# Shaping a minibinder to the cleft of adenylate kinase

A cleft lined with charged side chains and exposed backbone poses a hard chemical problem: each polar group that a binder buries loses its water and needs a new partner, while the nonpolar patches in between call for a close fit. The target here was adenylate kinase from a Bacteroidales bacterium, an enzyme that transfers phosphate between adenine nucleotides.

Target sequence: MLNVIIFGGPGSGKGTQSKLLAEKYQMTHLSTGDLLRAEMEKGSELGRIAKSYTDGGNLVPDEMIIKILAATIDEKKDAKGFIFDGFPRTVAQAEIFDDLLKERGYKLDALFELVTPDEVLIERMLSRAQTSGRADDNPETIRKRVEVYHQQTAPVLDFYKARSMYTPIDGTLSIEGTAQAVADEVAALL

The starting binder had 64 residues and two helices, with the second making most of the contacts.

Starting sequence: QPPSESDLRLMALYEEMISINKKLIAKLKAAGDPALAEKLKKANRELEQHEEDLREPIEFAYFQ

Structure prediction before any mutation:
Amino acid sequence: MLNVIIFGGPGSGKGTQSKLLAEKYQMTHLSTGDLLRAEMEKGSELGRIAKSYTDGGNLVPDEMIIKILAATIDEKKDAKGFIFDGFPRTVAQAEIFDDLLKERGYKLDALFELVTPDEVLIERMLSRAQTSGRADDNPETIRKRVEVYHQQTAPVLDFYKARSMYTPIDGTLSIEGTAQAVADEVAALL
Amino acid sequence: QPPSESDLRLMALYEEMISINKKLIAKLKAAGDPALAEKLKKANRELEQHEEDLREPIEFAYFQ
Repeated sequence: MLNVIIFGGPGSGKGTQSKLLAEKYQMTHLSTGDLLRAEMEKGSELGRIAKSYTDGGNLVPDEMIIKILAATIDEKKDAKGFIFDGFPRTVAQAEIFDDLLKERGYKLDALFELVTPDEVLIERMLSRAQTSGRADDNPETIRKRVEVYHQQTAPVLDFYKARSMYTPIDGTLSIEGTAQAVADEVAALL
Repeated sequence: QPPSESDLRLMALYEEMISINKKLIAKLKAAGDPALAEKLKKANRELEQHEEDLREPIEFAYFQ
């Protein structure tokens, strides 16, 4: 069983690469956003509580996110491995995440970061925004999103680097090229 | 920042387009046309990238 995290800046294609890896190795892709939406759609107790936070414009507490993640892992008894996308986002979450996996007899095997130069991310997002007609996306707003990504993820990346679990992936390649690079690193872990 | 009505509509359109293409991919695989199925899979990867760009700021605001 292989359990990995995928990180990537805004516009990097992190979700796409997670889905491609999941297809290739028959793994279960767990996206925090998708999980919250699914819980809300079920009308579960956890989903109703999470919805009350987001409807009020509030951050969903770490405890809630962790409960939803744990419940989903327990539901996927036949999973061949997990790909975590959008979690952990803090060192506190990373510590609790290790305990969550350990309690279930699992371990995290690697964190892959799609490493893409800022100017490439900005160009990609501007190009797609023009195609979609989104008026909010401009170079200044997009650059700020990239800056916030680096600032917020640095402590989490350092946490995993200190544990020899960090693997950078060339994010400048095509969708297919990046997917092959991720697959090559996964093959090295098997 | 809660999503605008425009953002929600656009996300729904991307999801609908992706869903339609998945159904077509399944039919094309059953009919033995893997080349066209692969073209539709590539189109879906681009649509998913557009959707991710739209969702990411919203998810960032709520998921710390």

All structures were modelled, and the effects on binding were predicted from them, not measured. Each variant was built on the running best and compared with it.

## The target helix bearing Thr16 and Leu20

The first variant carried E48M, in the binder's second helix, where Glu48 had formed a salt bridge with target Lys19. Predicted affinity rose, and the change was kept. Met48 lay against target Thr16, Lys19 and Leu20, suggesting that a flexible nonpolar chain covering their carbon atoms was worth more than the ion pair.

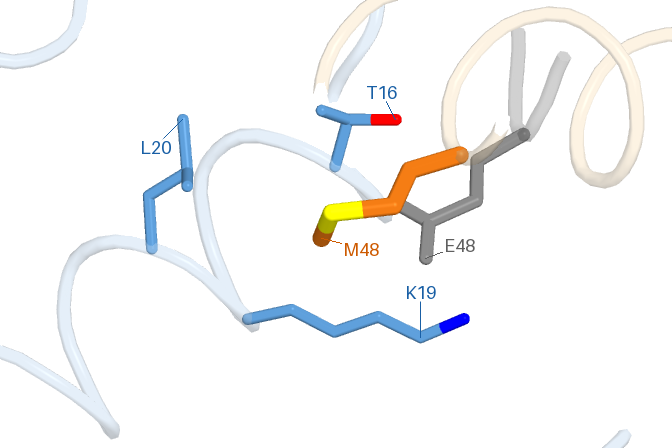
E48M beside target Thr16, Lys19 and Leu20, with the old side chain gray, the new one orange and target residues blue. In every panel, a dashed line is a polar contact in that particular model; the description keeps to bonds found in a majority of the models.

Next came R45Y with R55M. Binder Arg45 had touched target Leu20 and Ile175 and paired with Glu176, while binder Arg55 sat against the similarly charged target Arg37. This variant ranked better and became the running best. Tyr45 kept the same three neighbors, and Met55 only grazed Arg37. Aromatic packing or relief of repulsion could have helped, but the two were not separated.

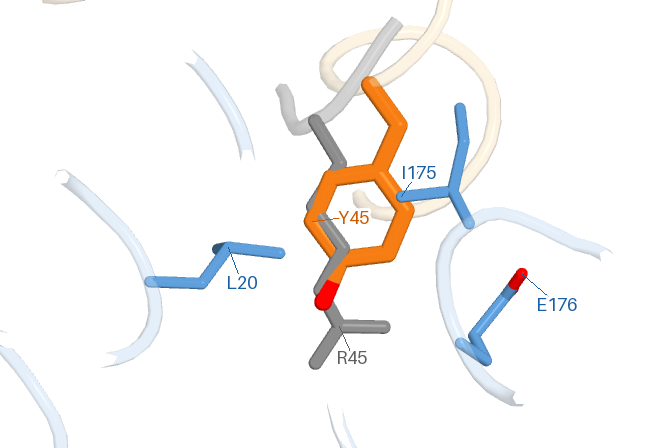
R45Y with target Leu20, Ile175 and Glu176.

## The phosphate-binding loop and its surroundings

D7V and E56K replaced binder Asp7, salt-bridged to target Arg134, and binder Glu56, which rested on Pro10 in the target's glycine-rich phosphate-binding loop. The pair ranked far worse and was dropped. The binder could no longer be placed reliably, so no new contacts could be read. Losing two acids near basic target residues was a plausible cause.

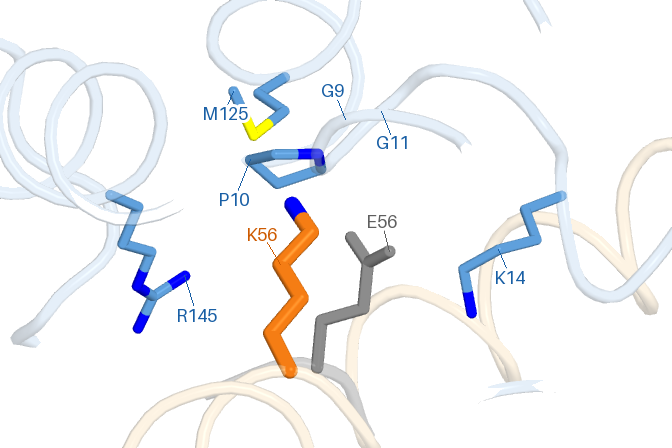
E56K near target Pro10, Gly11, Lys14 and Arg145.

E56K was also combined with E15W, in the first helix, where binder Glu15 had just brushed target Arg37. Predicted affinity fell sharply, again without a dependable pose. Suspicion fell on the shared Lys56, since a loop suited to phosphate should disfavor a cation, although that change was never tested alone.

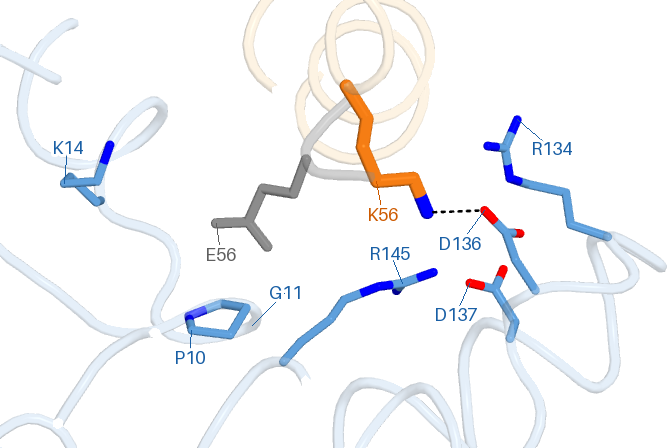
E56K amid target Pro10, Lys14, Arg134 and Arg145.

F60E put an acid one turn farther along the second helix, where Phe60 had leaned on target Val148. The change was predicted to stabilize the complex and was carried forward. Glu60 formed a salt bridge with target Arg145, which apparently offered more than the ring's nonpolar contact.

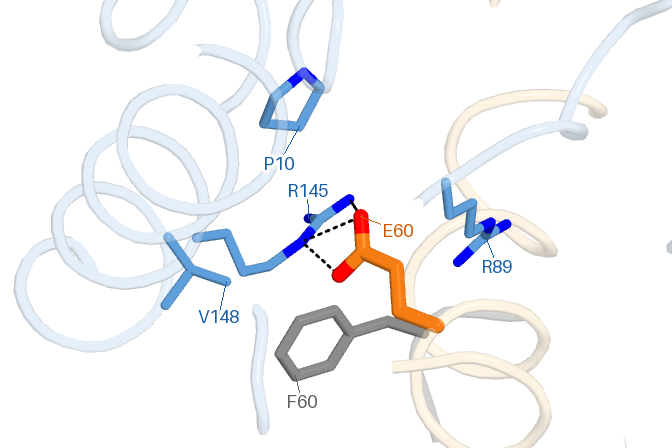
F60E with target Pro10, Arg89, Arg145 and Val148.

Q49W and E59F introduced two aromatic residues. Binder Gln49 had touched target Arg128 and Ile175; binder Glu59 had lain on target Gly33, near Asp34, and paired with Arg37. The variant came out far behind in the prediction. Trp49 reached target Gly11, Ser12, Gly13 and Arg124 as well as its old neighbors, while Phe59 touched Gly33 and Arg37 without the salt bridge. Crowding the polar loop or losing the ion pair may have outweighed the added contact.

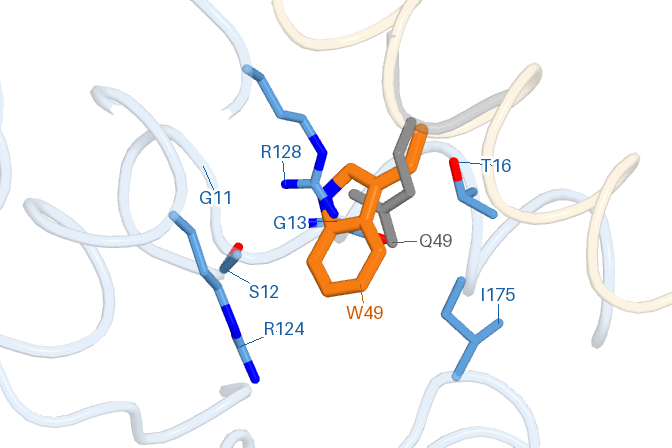
Q49W among target Gly11, Ser12, Gly13, Arg124, Arg128 and Ile175.

In the first helix, K22W replaced a lysine paired with target Glu23. It ranked worse and was set aside. Trp22 found no lasting partner, the binder shifted, and its Gln49 and His50 lost contact with target Arg128. The cost therefore seemed to extend beyond the salt bridge itself.

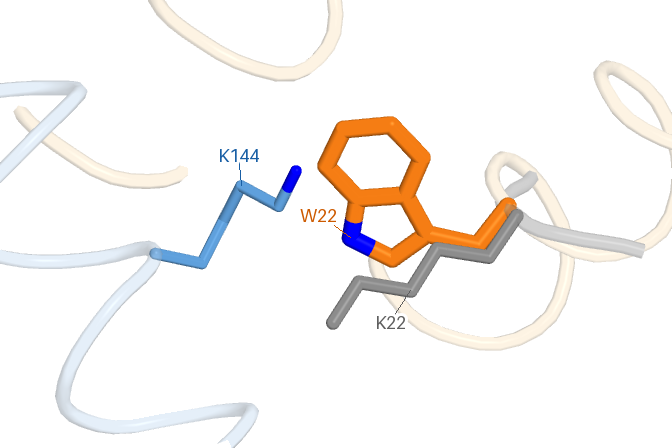
K22W with target Lys144, the old binder laid onto the new pose.

## The binder's C-terminus

Q64E altered the binder's last residue, a glutamine that touched target Leu59 and hydrogen-bonded to Gln152. The change was expected to reduce affinity greatly, and no trustworthy pose emerged. Glutamate has nearly the shape of glutamine, so its charge or the loss of a hydrogen-bond donor may have been responsible.

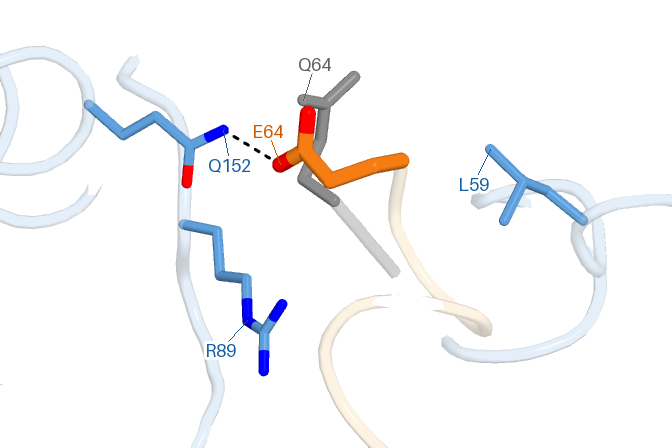
Q64E with target Leu59, Arg89 and Gln152.

Q64H exchanged the same glutamine for histidine. Predicted affinity fell, so Gln64 stayed. His64 made only glancing contacts with target Leu59, Arg89, Thr90, Gln93 and Gln152. Taken together, the two variants suggested that a flexible, neutral amide fitted here better than an acid or a ring.

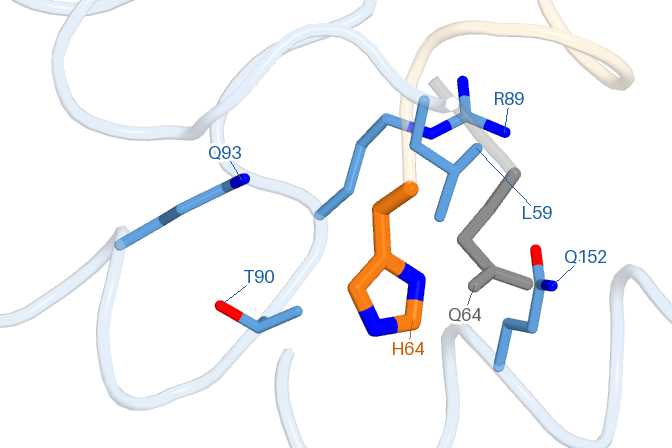
Q64H among target Leu59, Arg89, Thr90, Gln93 and Gln152.

## Around target Gly15 and Glu176

Y45W came with E52Q. Binder Tyr45 had covered target Leu20, Ile175 and Glu176, and binder Glu52 had hydrogen-bonded to the backbone of target Lys14, Gly15 and Thr16 and to the Thr16 side chain. The pair was predicted to destabilize the complex. Trp45 kept the same neighbors, but Gln52 merely touched Gly15. Backbone NH groups in such loops cradle anions, making the lost carboxylate the likelier cause, though the larger ring could have contributed.

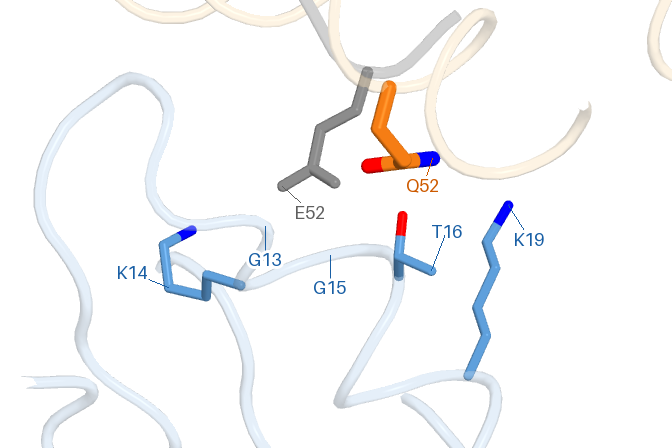
E52Q beside target Gly13, Lys14, Gly15 and Thr16.

E38H removed a binder acid lying close to target Glu176. The ranking was essentially unchanged, and the running best kept Glu38. His38 hydrogen-bonded to Glu176, but trading repulsion for that bond brought no clear benefit, perhaps because water weakened both interactions.

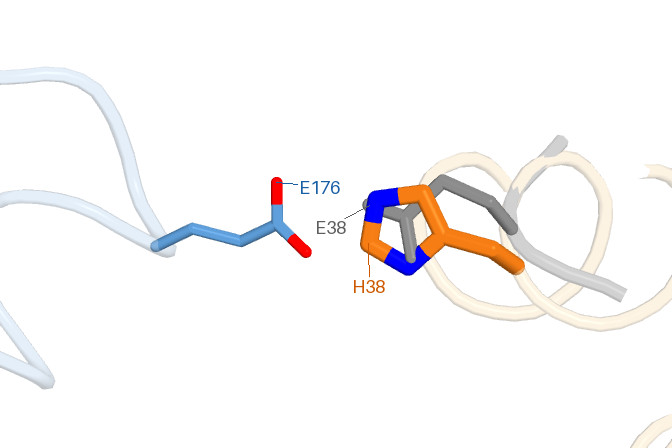
E38H next to target Glu176.

## The target helix bearing Asp34 and Arg37

L8F was paired with M55R, which restored the starting arginine. Binder Leu8 had lacked a consistent target contact, and binder Met55 now rested on target Arg37. The variant came out ahead in the prediction, and both changes were kept. Phe8 settled against target Leu36, Arg37 and Met40. Arg55 this time touched target Ser31 and Gly33 and paired with Asp85, despite lying near Lys19. Either change may have supplied the gain; position 55 had now moved in both directions in improved variants, never alone.

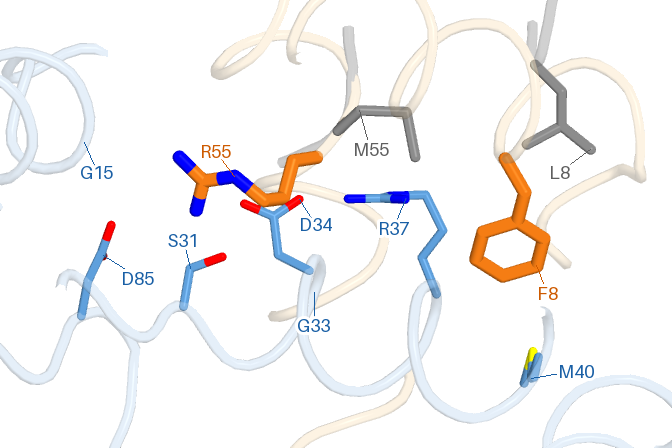
M55R and L8F with target Ser31, Gly33, Arg37, Met40 and Asp85.

E15F replaced binder Glu15, which by then paired with target Lys19 but also lay near the acidic Asp34. Predicted affinity held about level, and the change was not adopted. Phe15 made no persistent contact, so an attraction and a repulsion had probably been removed together, roughly cancelling.

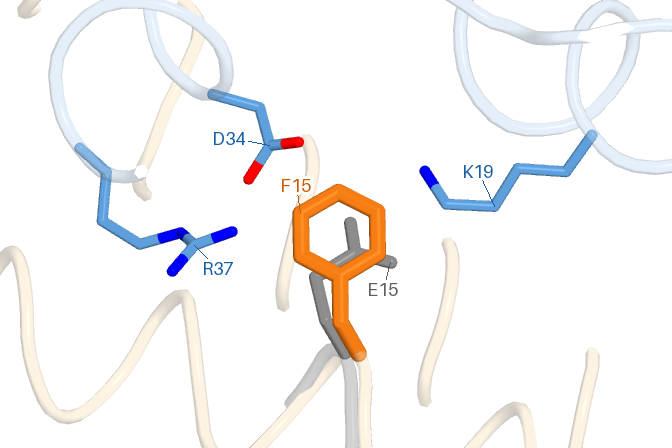
E15F with target Lys19, Asp34 and Arg37.

## Along the binder's second helix

L54R and E60K added two cations. Binder Leu54 had skimmed target Arg134, and binder Glu60 had paired with target Arg145. The prediction put this variant far behind. Arg54 sat against the positive Arg134, while Lys60 gave up the salt bridge and hydrogen-bonded to target Gln152. Both changes plausibly worsened the charge match, and neither could be blamed alone.

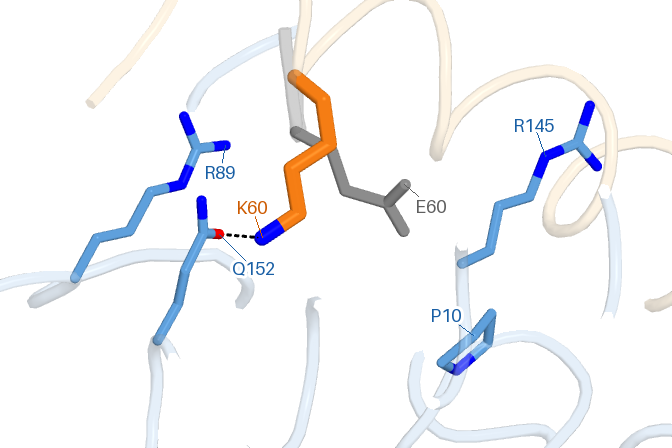
E60K with target Pro10, Arg89, Arg145 and Gln152.

K42H and M48I changed a binder lysine paired with target Glu176 and the methionine lying on target Thr16 and Lys19. Predicted affinity dropped steeply. His42 hydrogen-bonded to Glu176 and Ile48 kept both neighbors, although binder Glu51 lost its salt bridge to Lys19. These modest differences did not fully explain so large a fall; the branched isoleucine may also have suited the helix less well.

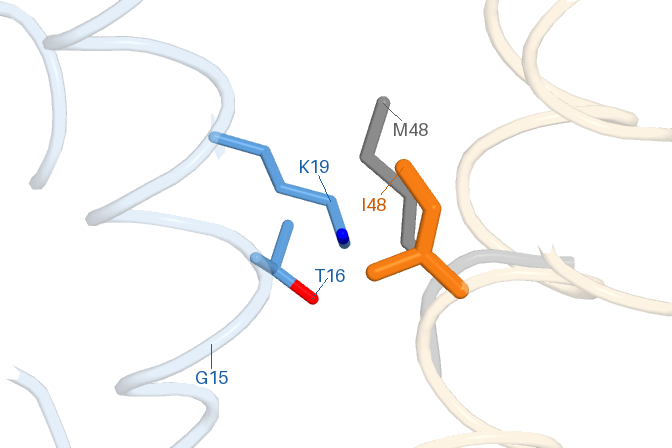
M48I beside target Gly15, Thr16 and Lys19.

E60H changed only the binder glutamate at position 60, the partner of target Arg145. It ranked worse. His60 touched target Val148, as phenylalanine once had, and binder Glu52 lost its hydrogen bonds to target Thr16. Glutamate had now outranked two rings in single changes, supporting the inference that its negative charge mattered.

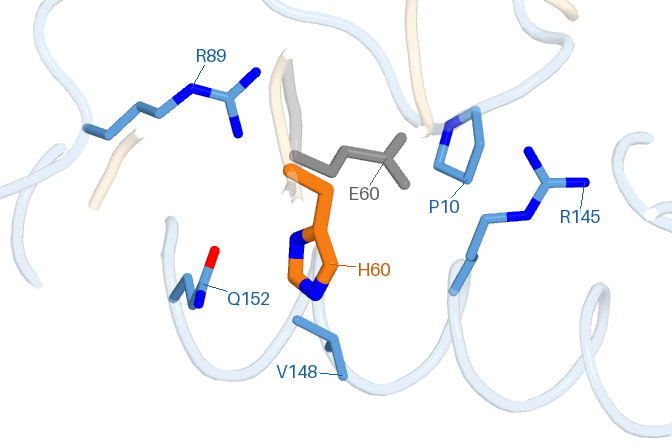
E60H near target Arg89, Arg145, Val148 and Gln152.

## The rim around target Thr54

P3W and K42E replaced Pro3, in the binder's opening loop against target Thr54, and binder Lys42, the partner of target Glu176. Together they were expected to reduce affinity and were discarded. Neither new side chain held a steady target contact. The lost packing, the reversed charge or both could have accounted for the result.

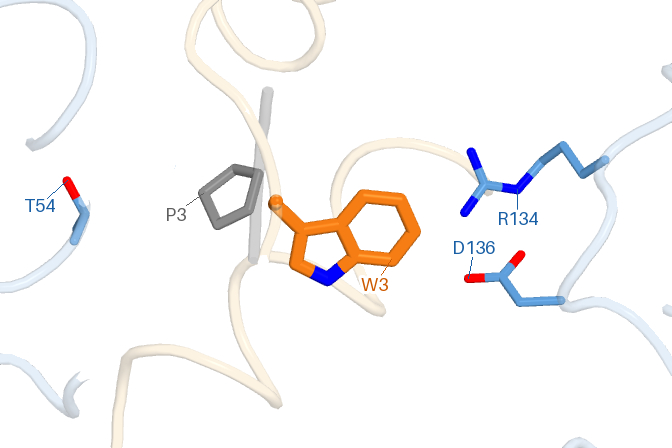
P3W with target Thr54, Arg134 and Asp136.

Y62L altered the end of the second helix, where Tyr62 had touched target Thr54 and Gly57 and shared a backbone hydrogen bond with Val60. Predicted affinity rose, and the variant became the running best. Leu62 kept the Thr54 contact and the backbone bond, while binder Arg55 and Glu59 gained hydrogen bonds to target Ser31. The smaller side chain may have let the helix seat better, since its own contacts did not explain the gain.

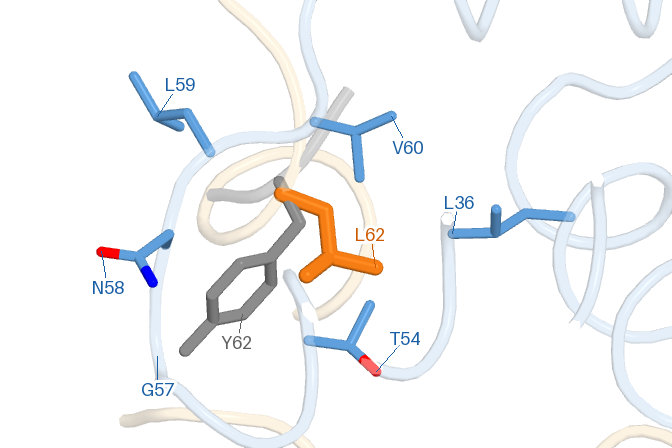
Y62L among target Leu36, Thr54, Gly57 and Val60.

## The whole interface

The Y62L variant was the best overall and ranked far better than the start, with a confidently predicted interface. It carried L8F, R45Y, E48M, F60E and Y62L, with position 55 back at arginine.

Final sequence: QPPSESDFRLMALYEEMISINKKLIAKLKAAGDPALAEKLKKANYELMQHEEDLREPIEEALFQ

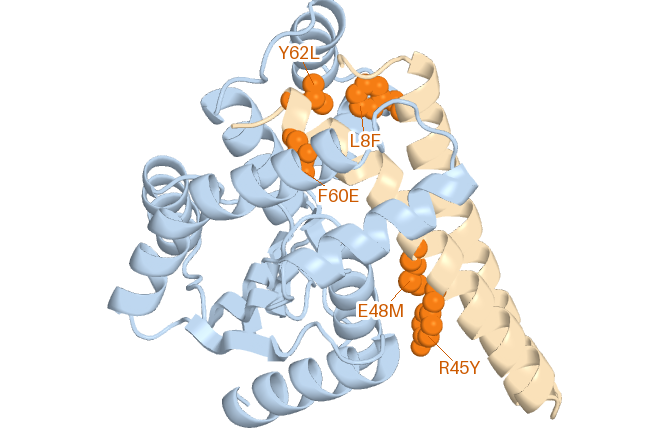
The final complex, with the target pale blue, the binder pale orange and side chains that differ from the start as orange spheres.

The predictions favored a second helix that presented acids to the phosphate-binding region. Binder Glu52 accepted hydrogen bonds from target Gly15 and Thr16, and binder Asp53, Glu56 and Glu60 paired with target Arg128, Lys14 and Arg145, respectively. The evidence was most direct for Glu60; Glu52 and Glu56 were changed only in pairs, and Asp53 never. Charge matching was local, since binder Arg55 found an acidic partner in target Asp85.

Around this polar center, the favored design placed nonpolar side chains of suitable shape: a flexible Met48 on target Thr16 and Lys19, an aromatic Tyr45 on target Leu20 and Ile175, Phe8 on target Arg37 and Met40, and a compact Leu62 on target Thr54. At the binder's tail, the unchanged Phe63 covered target Leu36, Val60 and Ile65, and a neutral Gln64 was preferred beside target Gln152.

The predictions disfavored variants that put lysine at binder position 56 or 60, neutralized Glu52, replaced Gln64 with an acid or histidine, or removed Lys42. Every variant that introduced tryptophan also fell behind, though most carried a second change. Matching charge and shape appeared to serve this target better than adding bulk.